A site built largely from β-strands poses an awkward chemical problem: greasy and aromatic side chains lie among hydroxyls and amides, and a binder must cover the former without leaving the latter short of hydrogen bonds. The site here belongs to a small secreted protein from Clonostachys, and the binder is a helical minibinder of 63 residues. All structures and outcomes below are computed predictions, plausible but unverified by experiment.

Target sequence: MQFSVAAILTTLLAGTALATPTPMEAESTEVKSMSSSATWTIRHLRRECDHNDSCCTWYFAVDDGRSQWCDCEFRTYSTHDTPASRAQGKEQWCGPYVITSGWSGQFGEGNGFTTFSVVDKGRREIAWPAYKDEQVWGGHVVRPDQCYPVQWLP

Starting binder: METFAEAVRRRMREVREAGASEEEVRRAGREALDEAGVRALKEGMTLQEILEKRSEVLPEILR

Here is the predicted structure of the unmutated complex.
Amino acid sequence: MQFSVAAILTTLLAGTALATPTPMEAESTEVKSMSSSATWTIRHLRRECDHNDSCCTWYFAVDDGRSQWCDCEFRTYSTHDTPASRAQGKEQWCGPYVITSGWSGQFGEGNGFTTFSVVDKGRREIAWPAYKDEQVWGGHVVRPDQCYPVQWLP
Amino acid sequence: METFAEAVRRRMREVREAGASEEEVRRAGREALDEAGVRALKEGMTLQEILEKRSEVLPEILR
């Protein structure tokens, strides 16, 4: 009886470093542009509010998976009715990005959170970061860094 | 017009019924919410309004 079973290749051994990229890699370059959704990572995010809560500054970098991170300082300001830590953040530029924020306390005291829109208008891309108040309390850096899927804006 | 909540719940239900883990269901819910935001932006809703609508749904994704 002859079972030519399963010389199952462990070709998975990293393609044995074949020097030449095959035509498959050129084809997969096209497929790769369509395959997994891009993500942006928000690096080293922290929020510092002044002690009377009249201005909060959000410090972070946007890492789009390319070379240089884009450092941002995004500010919210109090109004007569709302401290800065609970205020909307009006549209602000950070390098190629336009950033907006809002705060919600609708789920009760201690359950507040901030949501952002981060838009790269030139690439027509958007991501929607969000952070709970408890993550940013006391100016602590959020760890680990949070990453977000990127949506294309048609 | 489908609300943000309706879009999220429909997507989460579909993914759950297909046998996905609860972690995958929550991820799918967040993706549906992001897609709803993009549609709303395209239809002329302001980013501030969209952030408010997202806030109404975001904690629900965690349940």

At the start, the binder's second helix lays D34, V38, L41 and K42 across the target's W128, Q151, L153 and P154. From the third helix, L47, I50, L51 and R54 surround the target's W128, with L51 also reaching the target's T100, S101, T115 and F116. The binder's Q48 hydrogen bonds to the target's Q88 and nearby backbone, while S55 and P59 meet the aromatic patch formed by the target's F107 and F113.

Each trial changes the binder and is compared with the current lead, the best design so far.

Trial 1. Does the L41G+L58W variant retain less affinity than the starting design?

Prediction: Yes, far less. In the second helix, L41 rests on the target's L153, whereas L58, in the third, has no steady partner. The variant cannot be placed reliably. Glycine may loosen the helix and tryptophan may crowd the interface, but their effects cannot be separated.

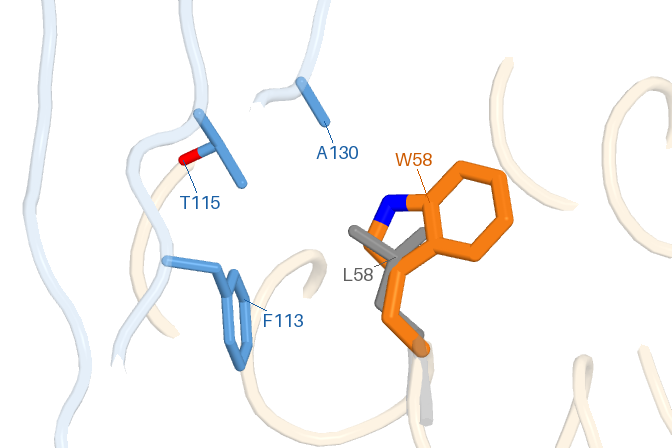
L58W, with the old side chain gray, the new one orange, and the target's F113, T115 and A130 blue. Only one of the repeated predictions is pictured each time, with dashes for its possible hydrogen bonds; the text counts only contacts that most of the models share.

Trial 2. Is binding worse or better with K42F+Q48H?

Prediction: Much worse. The binder's K42 lies against the target's P154, and Q48 hydrogen bonds to the target's Q88 and the backbone of G89 and S101. No dependable complex emerges afterward. A rigid histidine ring may be unable to reproduce glutamine's bonds, though the phenylalanine could also be responsible.

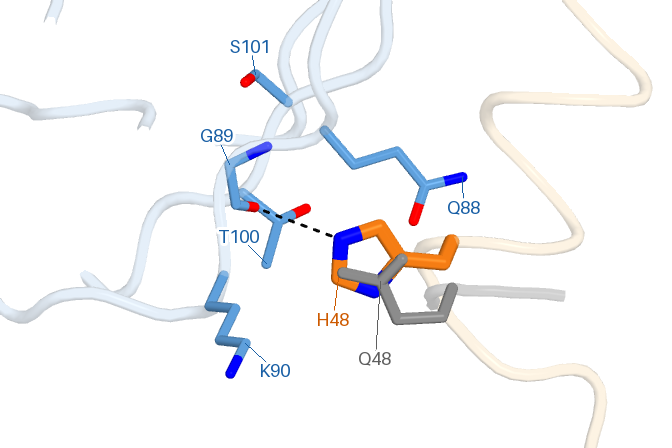
Q48H with the target's Q88, G89, T100 and S101.

Trial 3. Would G37W+E56L disrupt binding?

Prediction: Yes, severely. In the second helix, G37 only grazes the target's W128, while tryptophan reaches I126, W128 and Q151. In the third, E56 brushes the target's Q106 and F107, while leucine lies against Q106 and bonds to it through its own backbone. However, the binder shifts, its D34 leaving the target's W128 and Q151, and its V38 leaving Q151. The added bulk seems to displace existing packing.

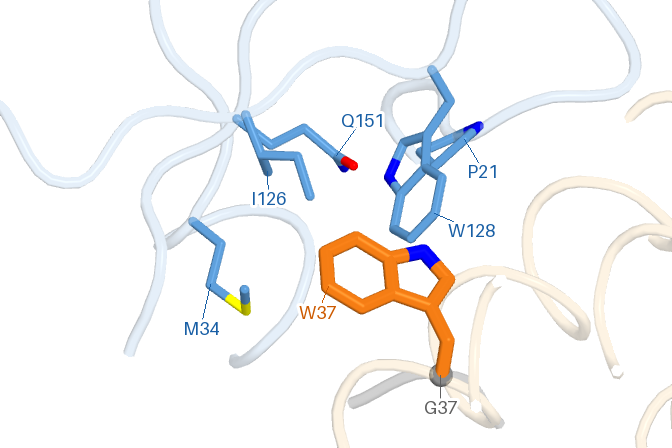
G37W with the target's I126, W128 and Q151.

Trial 4. Does E35D+L51V leave the design binding better or worse than the current lead?

Prediction: Far worse. In the second helix, D35 turns a glancing contact with the target's Q151 into a hydrogen bond. Valine at 51 keeps the target's S101 and T115 and adds G102, but loses T100, F116 and W128, and the binder's L47 and Q48 lose contacts too. Valine, shorter and less suited to helices, probably costs more than the new bond repays.

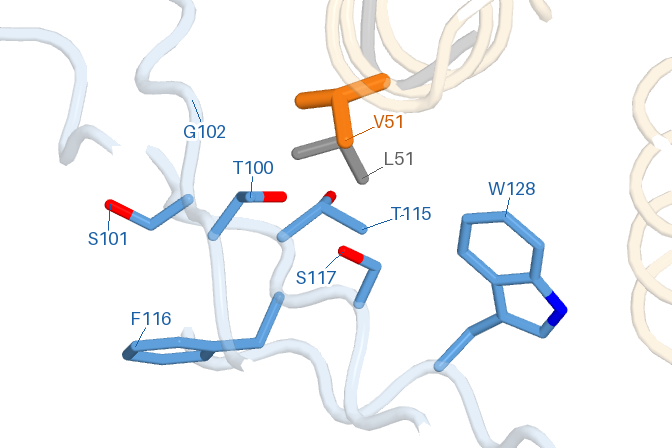
L51V with the target's T100, S101, G102, T115, F116 and W128.

Trial 5. Is this a worse binder after E35A+L47Q?

Prediction: No, it binds better. Alanine gives up E35's faint contact with the target's Q151. In the third helix, L47 sits against the target's T100 and W128, whereas glutamine meets S117 and hydrogen bonds to it. The binder's L51 trades the target's W128 for S117, and V38 loses the target's L153. Pairing an amide with a hydroxyl plausibly helps, although neither change is tested alone. Both are carried forward in the current lead.

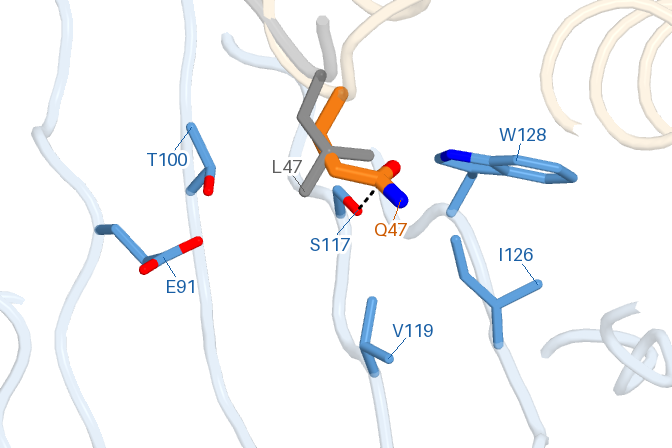
L47Q with the target's T100, S117, V119 and W128.

Trial 6. Does the R11L+K42D variant retain less affinity than the current lead?

Prediction: Yes, much less. R11, in the first helix, has no lasting contact with the target, while K42 touches the target's P154. The variant's position is uncertain, so contacts offer little explanation. Both changes make the binder more negative, which might unsettle its own helices.

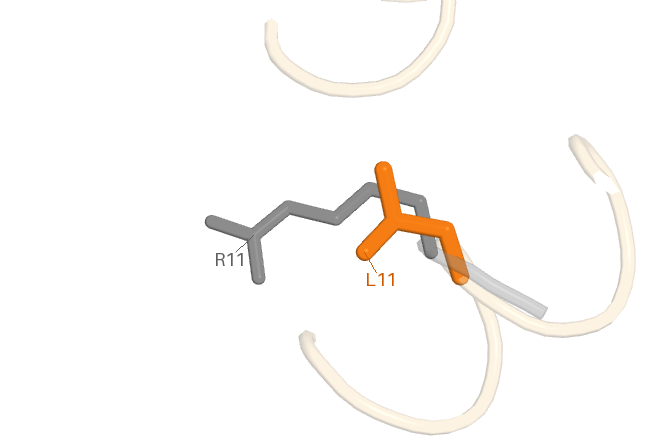
R11L, with no target residue close enough to be drawn.

Trial 7. Is binding worse or better with Q48M+R54Y?

Prediction: Worse, by a wide margin. In the current lead, Q48 rests on the target's Q88 and R54 on the target's W128; the variant finds no convincing placement. Methionine lacks glutamine's amide, and tyrosine lacks the flexible, positively charged chain that suits a tryptophan ring. Either loss could matter.

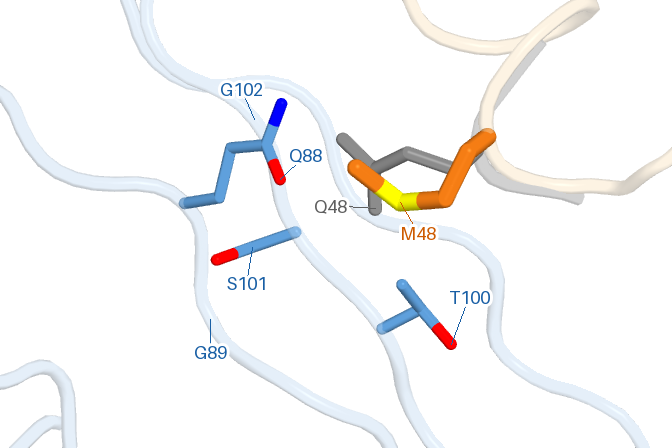
Q48M with the target's Q88, G89, T100 and S101.

Trial 8. Would L41E+E56Q disrupt binding?

Prediction: No, it enhances binding. L41, by now leaning on the target's W128, becomes a glutamate lying against L153. Q56 skims the target's Q106 and F107 just as E56 does. Elsewhere, the binder's Q47 gains a hydrogen bond to the target's W128 and S55 gains one to the target's Q106, while K42 leaves the target's P154. The benefit may therefore be indirect, and cannot be assigned to one change. Both join the current lead.

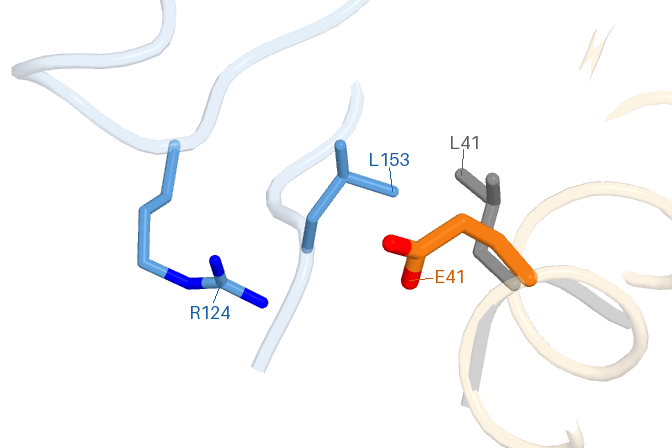
L41E with the target's R124 and L153.

Trial 9. Can you tell whether R54H+L58M leaves the design binding better or worse?

Prediction: Worse. R54 covers the target's W128, and L58 now touches the target's F113. Afterward the binder docks differently: histidine meets the target's F113 and hydrogen bonds to T115, while methionine lies against the target's T39 and C147, with a backbone-to-backbone bond to the latter. These contacts apparently do not make up for the arrangement they replace.

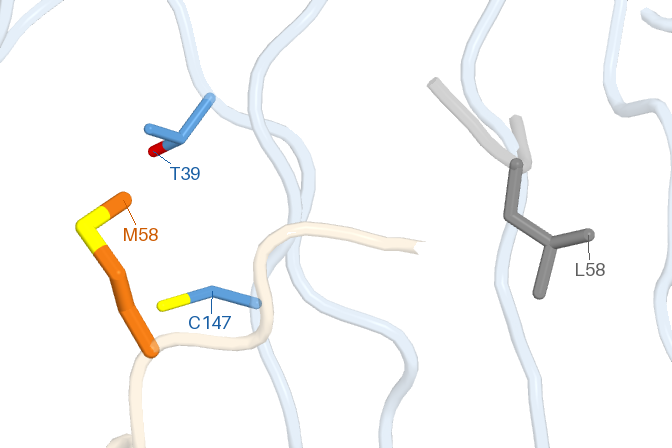
L58M with the target's T39 and C147.

Trial 10. Is this a worse binder after Q48M+P59F?

Prediction: Yes, far worse. Methionine still touches the target's Q88 but forfeits Q48's hydrogen bonds to that residue and to the backbone of S101. Late in the third helix, P59 spans the target's F107 and F113, whereas phenylalanine reaches only F107. The binder shifts, and its E41 leaves the target's L153. Lost polar anchoring and a poorer fit may both contribute.

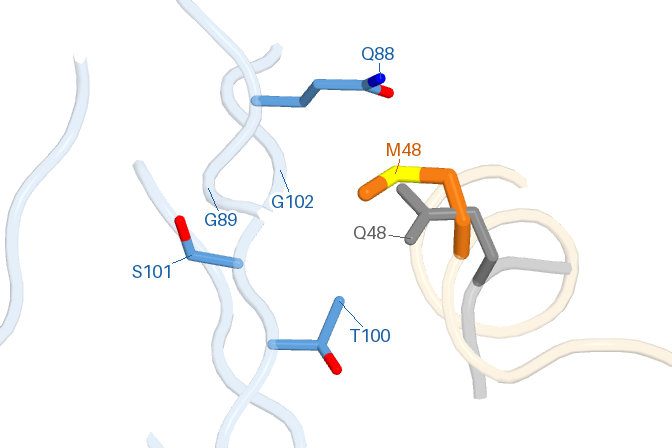
Q48M beside the target's Q88, G89, S101 and G102.

Trial 11. Does the R54M+S55Y variant retain less affinity than the current lead?

Prediction: Yes, a great deal less. R54 lies on the target's W128, and S55 fits against the target's F113 while hydrogen bonding to Q106. The new contacts cannot be established. Methionine keeps a flexible chain but drops the charge, and tyrosine's hydroxyl probably sits too far out to replace serine's.

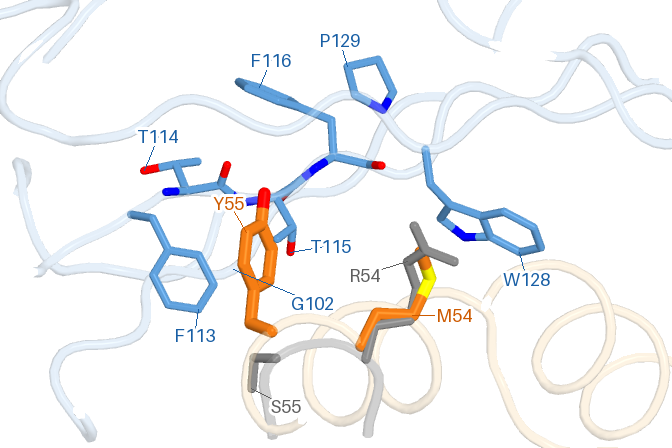
R54M+S55Y with the target's F113, T115 and W128.

Trial 12. Is binding worse or better with R54Q+Q56E?

Prediction: Much worse. The changes replace the arginine on the target's W128 and a glutamine that only skirts the target's Q106 and F107, leaving no trustworthy bound structure. Earlier leads tolerate E56, so suspicion falls on R54Q, although E56 might behave differently now that the binder also carries E41.

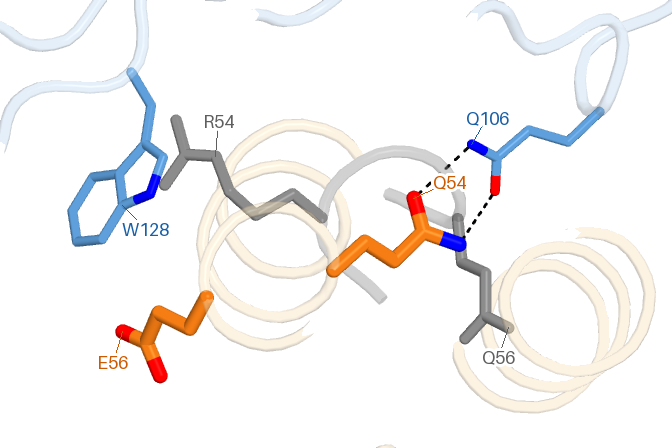
R54Q+Q56E with the target's Q106 and W128.

Trial 13. Would R27E+E41K disrupt binding?

Prediction: Yes, badly. Both changes reverse charges on the second helix, where R27 has no stable target contact and E41 meets the target's L153. Where the variant would sit is unclear. Altered electrostatics, within the binder or across the interface, is a possible cause that the contacts cannot confirm.

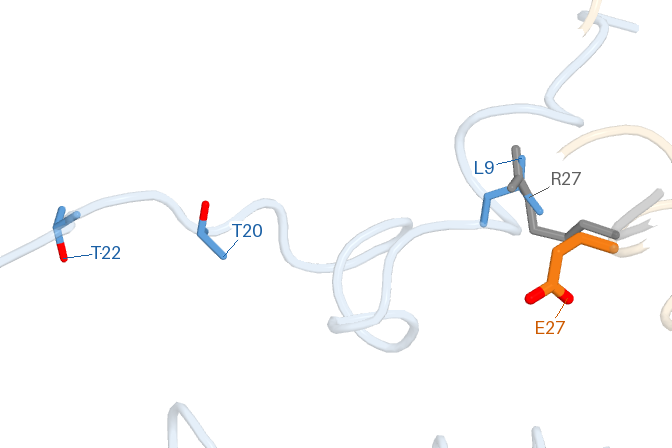
R27E with the target's L9, T20 and T22.

Trial 14. Does S55F+L58K leave the design binding better or worse than the current lead?

Prediction: Far worse. S55 and L58 both touch the target's F113, and the serine also bonds to Q106. The variant adopts another orientation, with phenylalanine on the target's T115, W128 and A130 and lysine lacking a steady partner. A bulky ring and a charge seem poor substitutes for a small hydroxyl and a greasy chain at the aromatic patch.

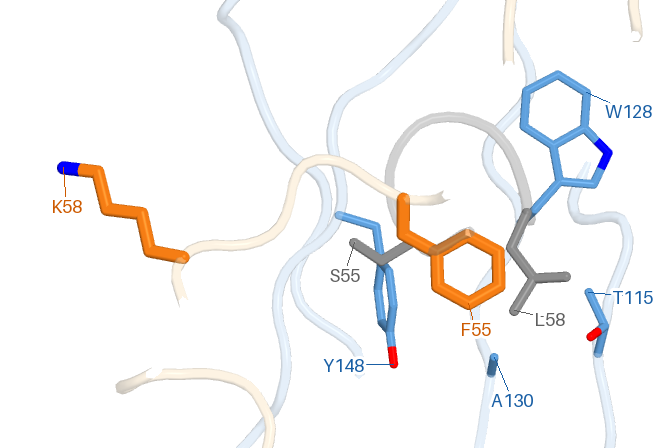
S55F+L58K with the target's T115, W128, A130 and Y148.

Trial 15. Is this a worse binder after I50F+R54Y?

Prediction: Yes, it binds much worse. I50 and R54, a helical turn apart, both press on the target's W128. With rings at both positions, no clear docking arrangement appears. Aromatic side chains can stack with tryptophan, but these may be too bulky or rigid for the space.

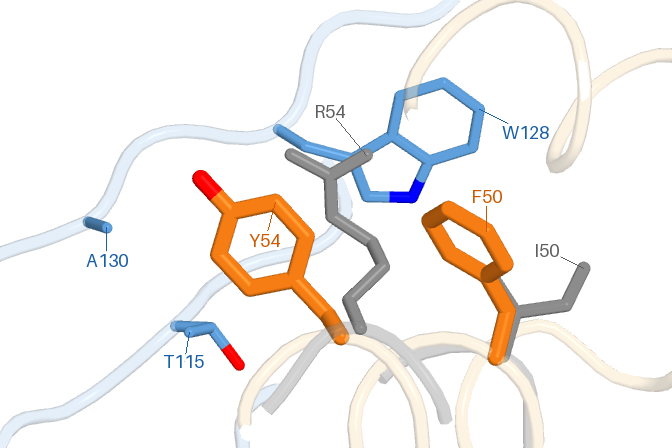
I50F+R54Y with the target's T115, W128 and A130.

Trial 16. Does the R27L+E31K variant retain less affinity than the current lead?

Prediction: No, it retains about the same. Neither second-helix position holds the target steadily, before or after. Elsewhere, the binder's R30 gains the target's P149 and a bond to the W128 backbone, and L58 gains the target's F107. Meanwhile V38 leaves the target's W128, and Q48 and S55 lose their respective bonds to the target's S101 and Q106. Gains and losses appear to cancel, and the changes are not kept.

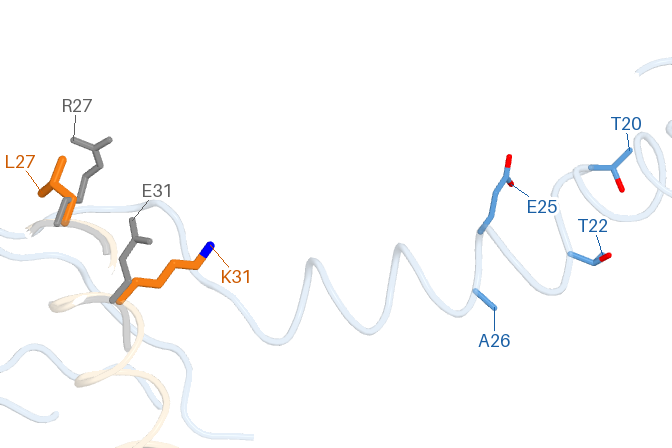
R27L+E31K with the target's T20, T22, E25 and A26.

Trial 17. Is binding worse or better with L51A+S55R?

Prediction: Far worse. L51 covers the target's T100, S101, T115, F116 and S117, while S55 engages the target's Q106 and F113. The variant has no well-defined seat. Alanine probably leaves a gap over the strands, and arginine may not fit where serine does.

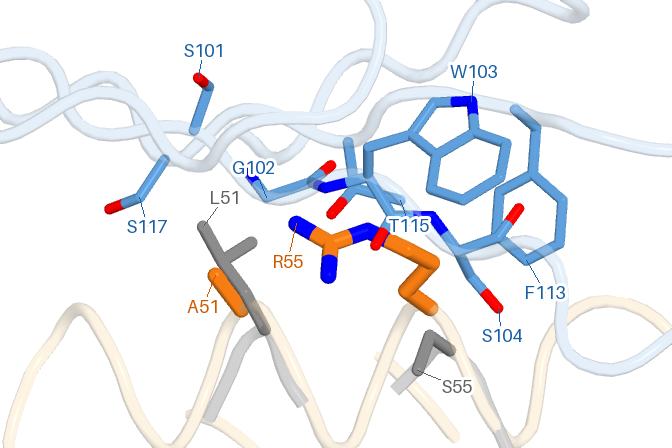
L51A+S55R with the target's S101, S104, F113, T115 and S117.

Trial 18. Would Q47L+R54Q disrupt binding?

Prediction: Yes, greatly. Q47 hydrogen bonds to the target's S117 and W128, and R54 rests on the same tryptophan. The resulting complex is too uncertain to read. Leucine's side chain cannot make those bonds, but earlier leads dock with L47, so R54Q may account for much of the loss.

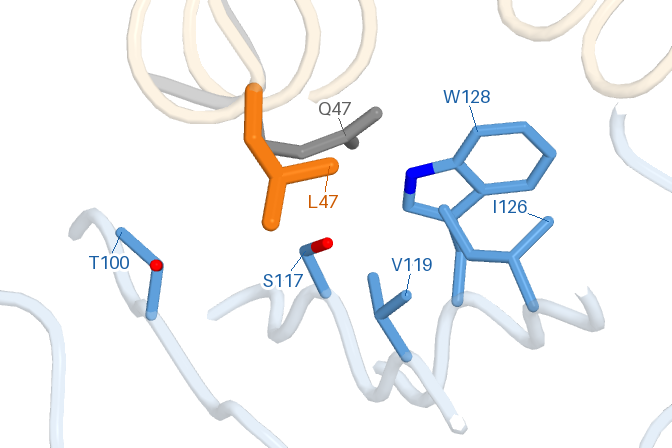
Q47L with the target's T100, S117, V119 and W128.

The best design overall comes from trial 8 and carries E35A+L41E+L47Q+E56Q. It is predicted to bind far better than the start, and its interface is modelled with confidence.

Final binder: METFAEAVRRRMREVREAGASEEEVRRAGREALDAAGVRAEKEGMTQQEILEKRSQVLPEILR

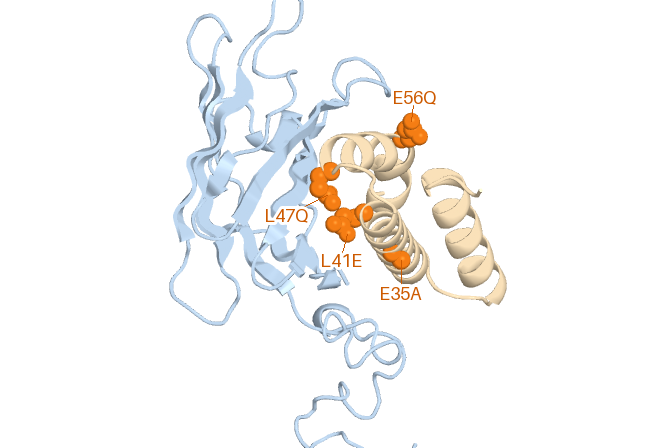
The final complex, with the target pale blue, the binder pale orange, and side chains that differ from the start as orange spheres.

The predictions favor a binder whose third helix carries most of the interface, with leucine at 51 covering the target's strands and glutamines beside it. Q47 hydrogen bonds to the target's S117 and W128, and Q48 to the target's Q88 and S101 backbone. Around the target's W128, they favor nonaromatic side chains: aliphatic V38 and I50, along with D34 and the long, charged R54. Near the target's Q106, F107 and F113, they favor a small hydrogen-bonding serine at 55 and nonpolar L58 and P59. Glutamate at 41, against the target's L153, is favored together with neutral glutamine at 56, while positions 27 and 31 appear to allow some variation.

The predictions argue against shortening L51, removing the amide at 47 or 48, replacing R54, enlarging S55, or adding aromatic bulk at 37, 50, 58 or 59. Variants with glycine or lysine at 41, or phenylalanine or aspartate at 42, also fare poorly. Because the changes come in pairs, each preference is an inference, best supported where it recurs, as at 48, 51, 54 and 55. Overall, this target is expected to reward well-placed hydrogen bonds around close aliphatic packing more than added bulk.